A binder for this site on an archaeal CRM domain-containing protein has to fit a chemically mixed surface, where aliphatic and aromatic side chains lie among acidic and polar groups on helices and loops. Covering the nonpolar atoms is favorable, but any polar group that loses its water needs a new partner. All structures and outcomes described here are computed predictions, and none has been measured.

Target sequence: MRTRASHPLFVGKGGSSVKIPDSILRQAKDASLPVTMRIGKSGLSDAVVVELEGQLSSRTLVKAKVNRGLFPREEMKQVWAYLANETSSHVVFARGNVAVFWKN

The starting design, an 87-residue minibinder, is the first running best: MEEILRFLRDGRNAARVARAFRREARRLPRLPRFAQRVLLAELERLAAASPEERERLLRSEFRASLRILAGSRLYRVLERVVRRLRR

A model of the two together, with the target as the first chain:
Amino acid sequence: MRTRASHPLFVGKGGSSVKIPDSILRQAKDASLPVTMRIGKSGLSDAVVVELEGQLSSRTLVKAKVNRGLFPREEMKQVWAYLANETSSHVVFARGNVAVFWKN
Amino acid sequence: MEEILRFLRDGRNAARVARAFRREARRLPRLPRFAQRVLLAELERLAAASPEERERLLRSEFRASLRILAGSRLYRVLERVVRRLRR
Repeated sequence: MRTRASHPLFVGKGGSSVKIPDSILRQAKDASLPVTMRIGKSGLSDAVVVELEGQLSSRTLVKAKVNRGLFPREEMKQVWAYLANETSSHVVFARGNVAVFWKN
Repeated sequence: MEEILRFLRDGRNAARVARAFRREARRLPRLPRFAQRVLLAELERLAAASPEERERLLRSEFRASLRILAGSRLYRVLERVVRRLRR
């Protein structure tokens, strides 16, 4: 039977007190939201974290795509959690190799 | 990555790496604090684990952490620490 355990250390302790607005959730799911950040063979480098942080300072939502095959599918939640935690942002939508981030 | 995983199979090595990594990571104040704490906690867990639990963690959860961090400066710090402690 499938057991896809989340890695508890990268998921965090659920510590955000910020409620995500419904309008943000709707915008994050909108198919017309363009991908403005792509993560390739170099993986989750420090430069990727810096770029995501920078985009979040100027955009309400940042949609990022990780190249297929870089991480096992069961690790994608940890990938998103890592990026959100390092940028003090929230994952407001995630599907496959795509996620949308929102910062306050 | 496999070099790191092999070295950490011995809990005494894991303990040594955790202490050295803690010192090295403190010198990097602009780096990801969350990932530093997580990686240190995982190293300490490996050090305290039974041999069977350590093997399980190295095969699954810790390997995933290394894959996620592989492009980061934290990974390079860990790699440097492991290589230094090997000789």

The first candidate carries I68->R in binder helix 4, and its predicted affinity trails that of the running best by a wide margin. I68 rests against target Q78 and Y82, whereas the arginine variant cannot be placed reliably. A long, charged side chain probably suits this packing site poorly.

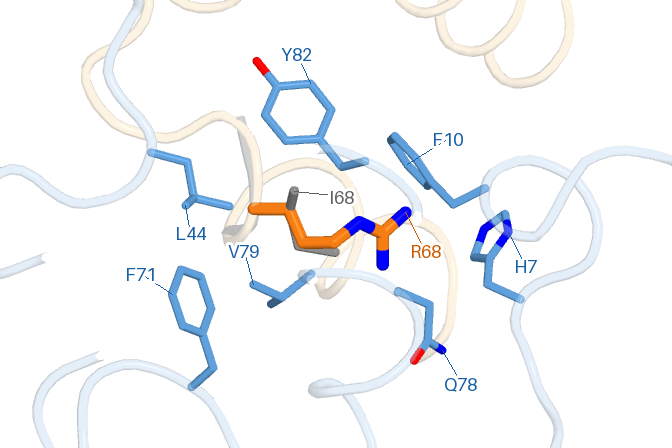
I68->R is overlaid on the earlier design's pose near target Q78, V79 and Y82, with the old side chain gray, the new one orange and target residues blue. Dashes in these pictures mark polar contacts in a single prediction; the text counts only contacts that most of the models share.

In this binder, E61->S in helix 4 with S72->K in the following loop sharply reduces predicted binding. E61 lies against target H7 and makes a backbone hydrogen bond with it, while S72 only grazes target L44, S45, D46 and Y82. No dependable binding geometry emerges, and the loss cannot be assigned to either edit.

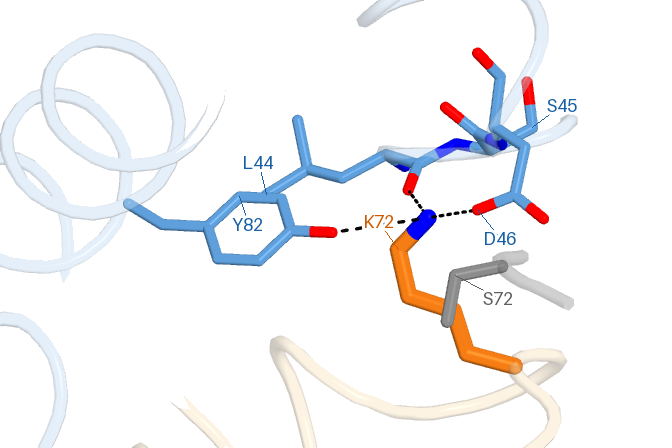
S72->K is shown with target L44, S45, D46 and Y82.

For G71->A, in the same binder loop, the computed effect is strongly favorable. Glycine skims target S42, L44, S45 and D46, while alanine settles against target G43 and S45. Binder R73 gains packing with target D46, although binder E61 loses its contacts with target H7. The methyl group plausibly fills a small gap and restrains the loop. This candidate becomes the running best.

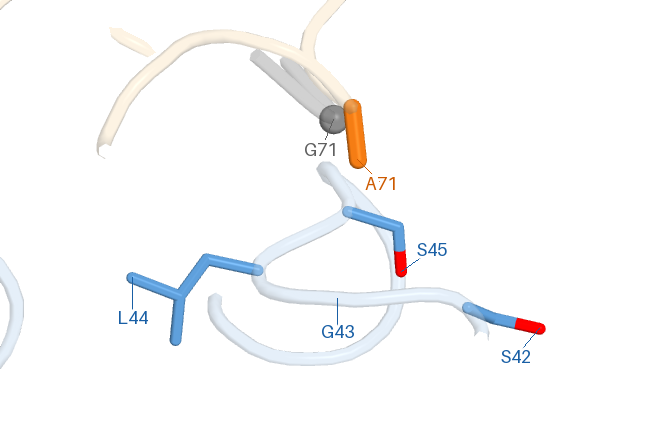
G71->A is shown with target S42, G43, L44 and S45.

F34->E, in binder helix 3, leaves the modelled stability of the complex about unchanged. Glutamate gives up the ring's contact with target P8 but keeps the contact with N85 and the backbone hydrogen bond to E86, which may be enough here. The edit is not kept.

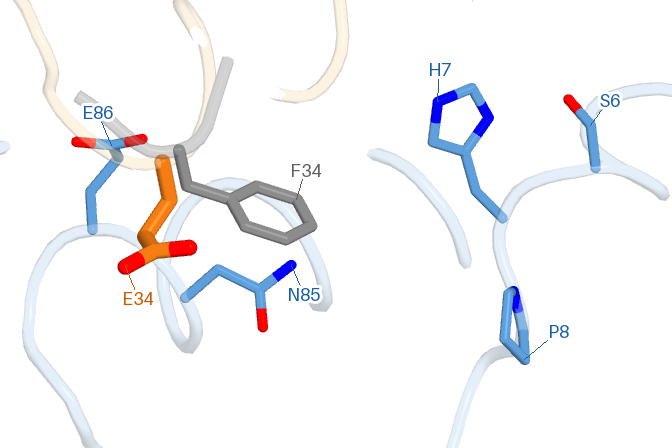
F34->E is shown with target P8, N85 and E86.

The predicted affinity conferred by S72->Y falls far below that of the running best. The loop serine lightly brushes target L44, D46 and Y82, and with tyrosine the binder has no trustworthy placement. The position may lack room for a ring, despite its sparse contacts.

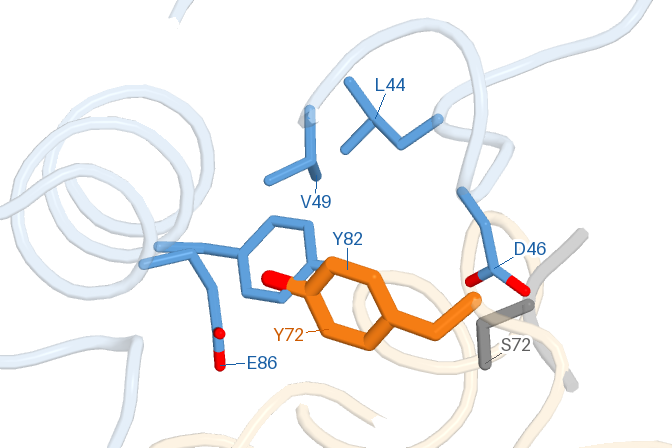
S72->Y is overlaid on the earlier design's pose near target L44, D46 and Y82.

Together, F34->D and R45->Q in helix 3 do not appreciably alter predicted binding. Aspartate forms a salt bridge with target K13 but sits near the like charge of target E86. Glutamine replaces a close approach to positive target R4 with a hydrogen bond to target H7, while binder E42 and S65 lose theirs to that histidine. Gains and losses may cancel, and neither edit is retained.

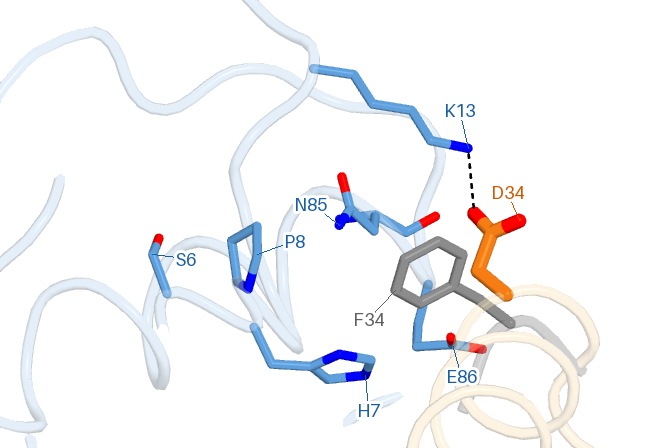
F34->D is shown with target K13, N85 and E86.

For I68->L, the computed effect is strongly unfavorable. In the running best, isoleucine contacts target F71, Q78, V79 and Y82. Leucine keeps Q78 and Y82 and reaches target L44, but loses F71 and V79, and the binder shifts. Because the two side chains are isomers, the result suggests that shape matters here beyond hydrophobicity.

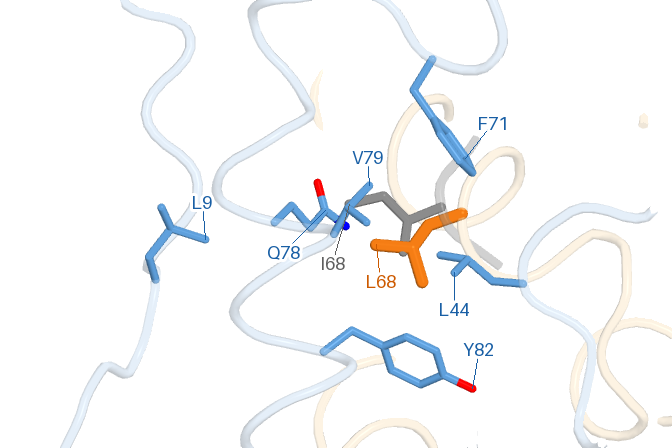
I68->L is shown with target L44, F71, Q78, V79 and Y82.

A71->R is predicted to destabilize the complex. Arginine keeps alanine's contacts with target G43 and S45 and adds S42, while binder S65 loses its hydrogen bond to target H7. The added contact may not repay the cost of confining a flexible, charged side chain, and alanine stays.

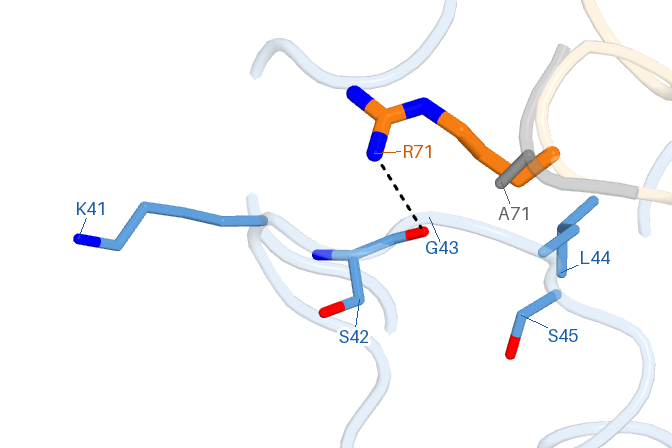
A71->R is shown with target K41, S42, G43 and S45.

With L31->I in the loop before helix 3 and L69->S in helix 4, expected affinity lies far behind that of the running best. L31 contacts target V49 and L69 contacts target Y82, but neither replacement holds a lasting contact. Binder E42 also disengages from target H7. Lost nonpolar packing is a likely cause, though this pair alone cannot apportion it.

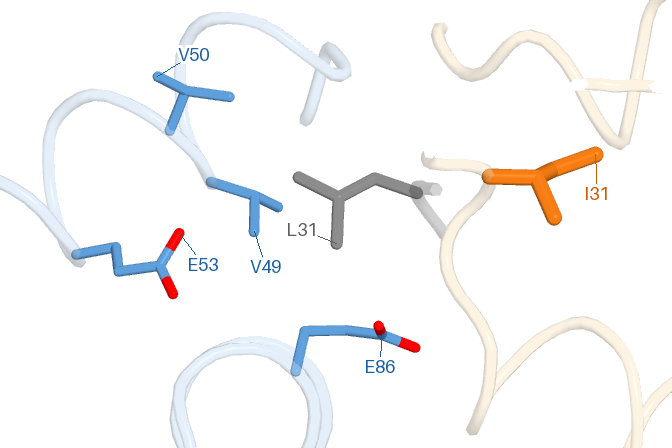
L31->I is shown with target V49, V50 and E53.

Combining E61->Y and I68->M in helix 4 greatly reduces modelled binding. Tyrosine trades a salt bridge with target R4 for packing and a backbone hydrogen bond with target H7. Methionine keeps isoleucine's partners and adds target F10 and L44, while binder A35 loses target Y82 and binder E42 no longer packs against target H7. The contacts do not clearly explain so large a drop.

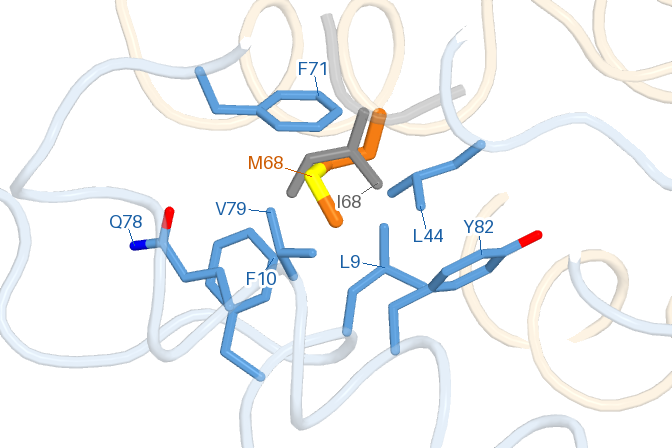
I68->M is shown with target F10, L44, Q78, V79 and Y82.

For V38->S in helix 3, the predicted effect is roughly neutral. Valine lies against target H7 and P8, whereas serine meets target L9, and binder E42 moves from target H7 to P8. This stretch of the target seems to accept several arrangements. The running best keeps valine.

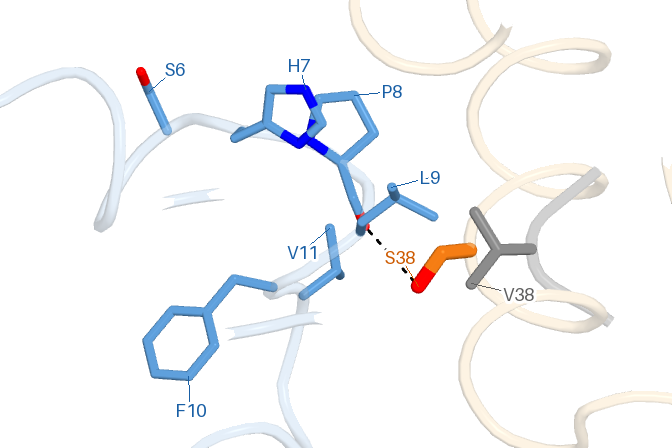
V38->S is shown with target H7, P8 and L9.

P32->A, just before helix 3, together with F34->E leaves the complex about as stable in the prediction. Alanine retains little of proline's contact with target E86. Glutamate loses target P8 but forms a salt bridge with target K13, which may compensate. Neither edit is carried forward.

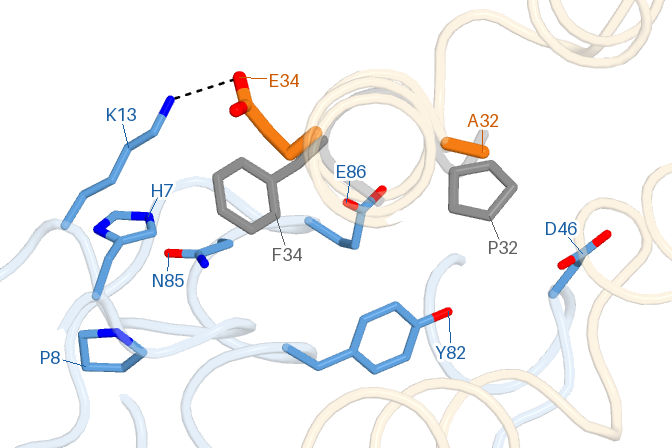
P32->A and F34->E are shown with target K13, Y82, N85 and E86.

The computed affinity conferred by L69->S alone trails that of the running best by a large margin. Serine loses leucine's packing against target Y82, and binder E42 again lets go of target H7. This edit could therefore account for the earlier loss alongside L31->I, probably because a small hydroxyl side chain cannot cover the aromatic ring.

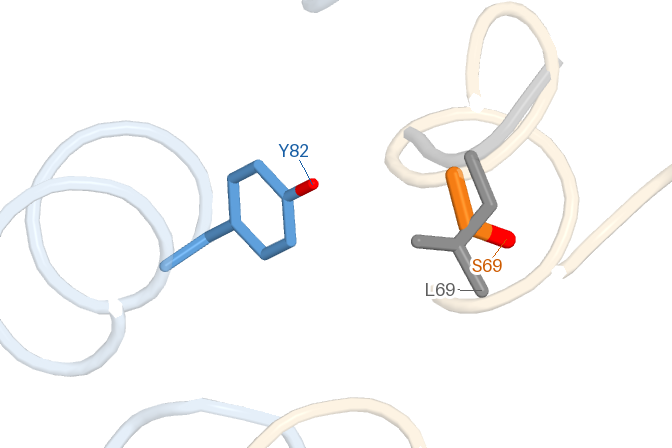
L69->S is shown with target Y82.

In this binder, R33->K in helix 3 makes little difference to expected binding. The backbone hydrogen bond to target E86 gives way to a glancing contact, and binder E61 gains contact with target H7. The positive charge is conserved, which may explain the tolerance. Arginine stays.

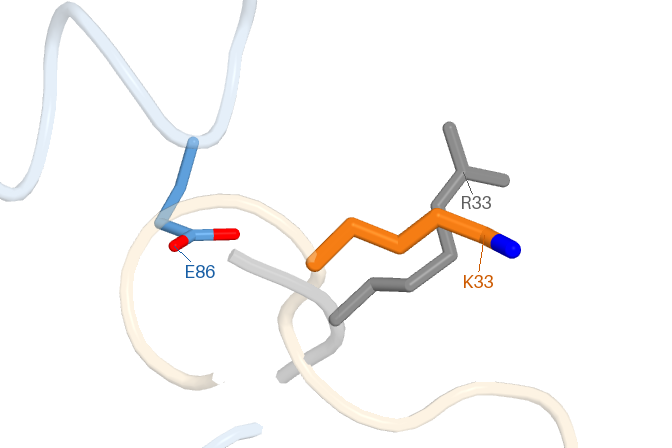
R33->K is shown with target E86.

For I68->M alone, the predicted effect is strongly unfavorable. Methionine holds target Q78, V79 and Y82 but loses target F71, and new contacts from binder P32 and S72 to target D46 do not make up the deficit. A flexible, unbranched chain apparently substitutes poorly for isoleucine, which could also explain the result with E61->Y.

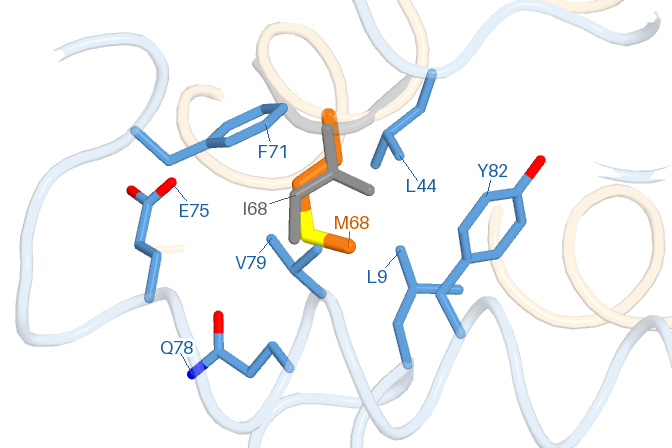
I68->M is shown with target F71, Q78, V79 and Y82.

L31->H with A35->G, around the start of helix 3, is predicted to stabilize the complex. Histidine preserves the contact with target V49 and adds a hydrogen bond to target E53. Glycine gives up alanine's packing against target Y82 but keeps the backbone hydrogen bond to target E86, against which binder F34 now also packs. The new bond or a closer seating of the helix may be responsible, but neither edit is isolated. Both join G71->A in the running best.

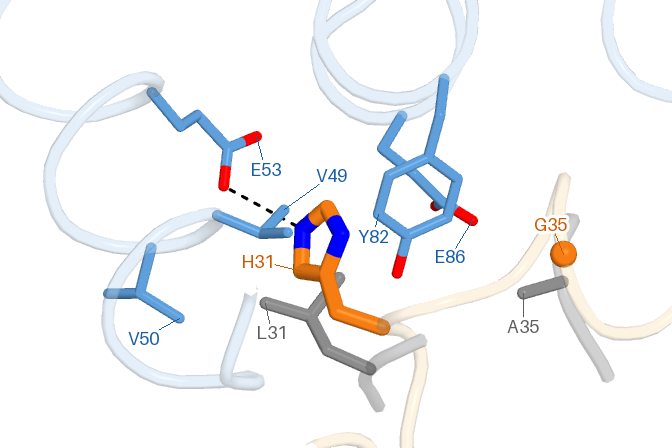
L31->H and A35->G are shown with target V49, E53, Y82 and E86.

On this background, the predicted affinity conferred by F34->E trails that of the running best. Phenylalanine now lies against target L9, K13, N85 and E86, while glutamate keeps only the N85 contact and the backbone bond to E86. A previously neutral edit thus becomes costly, presumably because the ring has more packing to lose.

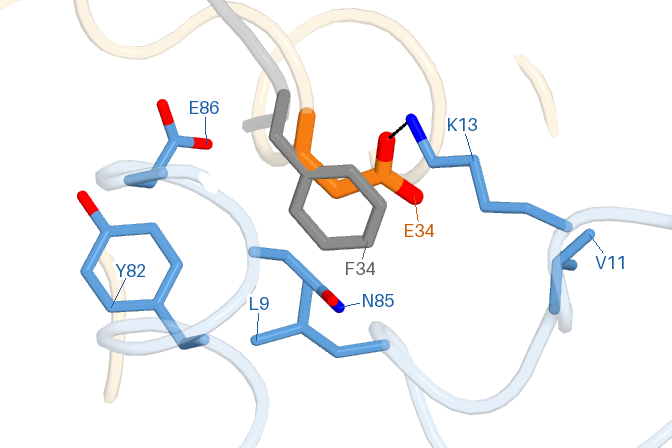
F34->E is shown with target L9, K13, N85 and E86.

Pairing F34->E with S65->A in helix 4 does not noticeably alter computed binding. Glutamate here forms a salt bridge with target K13, and alanine packs against target L9, which serine only brushed. Binder L69 also reaches target F10. S65->A appears to offset the cost of F34->E, perhaps by taking over the L9 contact, but the pair is not adopted.

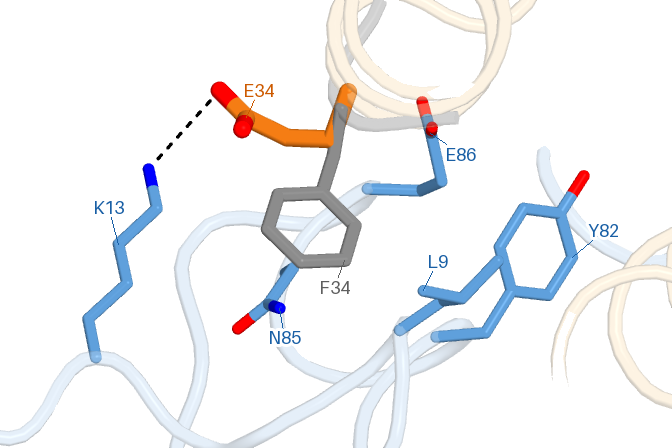
F34->E is shown with target L9, K13, Y82, N85 and E86.

For S72->T, the modelled effect is essentially neutral. Like serine, threonine makes only faint contact with target L44, D46 and Y82, and it seems small enough for this loop. Binder E61 and S65 regain hydrogen bonds to target H7 without evident benefit, and the running best stands.

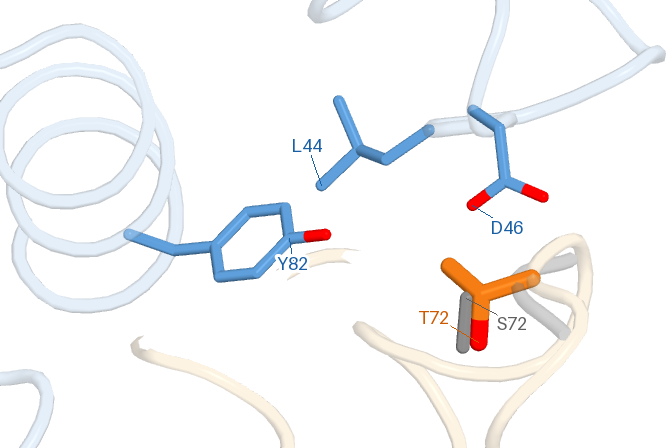
S72->T is shown with target L44, D46 and Y82.

The best design overall carries L31->H, A35->G and G71->A. Its interface is modelled with confidence, and it is predicted to bind far better than the start.

Final sequence: MEEILRFLRDGRNAARVARAFRREARRLPRHPRFGQRVLLAELERLAAASPEERERLLRSEFRASLRILAASRLYRVLERVVRRLRR

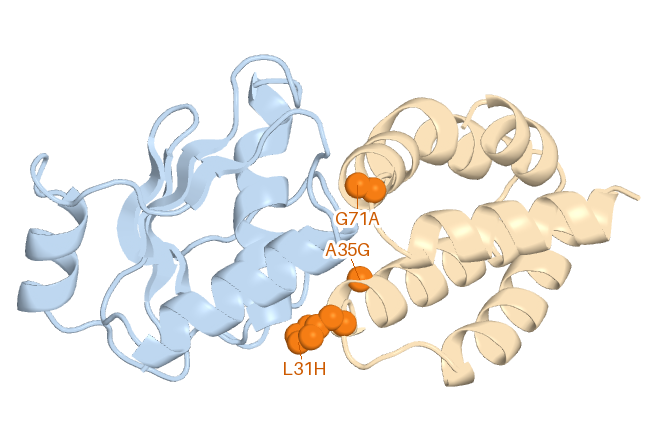
The final complex is shown with the target pale blue, the binder pale orange and the side chains that differ from the start as orange spheres.

The predictions favor a closely fitted nonpolar center on binder helix 4, with isoleucine at 68 against target L9, F71, Q78, V79 and Y82, and leucine at 69 against target Y82. In the next loop they favor small side chains: alanine at 71 beside target G43 and S45, and serine or threonine at 72. Binder R67 and R73 flank this center with salt bridges to target E75 and D46, respectively, although no edit tests them.

Around the start of helix 3, the predictions favor histidine at 31, reaching target V49 and E53, in combination with glycine at 35. Binder residues 33 to 35 make backbone hydrogen bonds to target E86, and in that setting phenylalanine at 34 is preferred to glutamate unless S65->A accompanies the change. Binder positions 33 and 38 tolerate the edits tried, and hydrogen bonds to target H7 do not track predicted binding. The changes to avoid are leucine, methionine or arginine at 68, serine at 69, and bulky side chains at 71 or 72.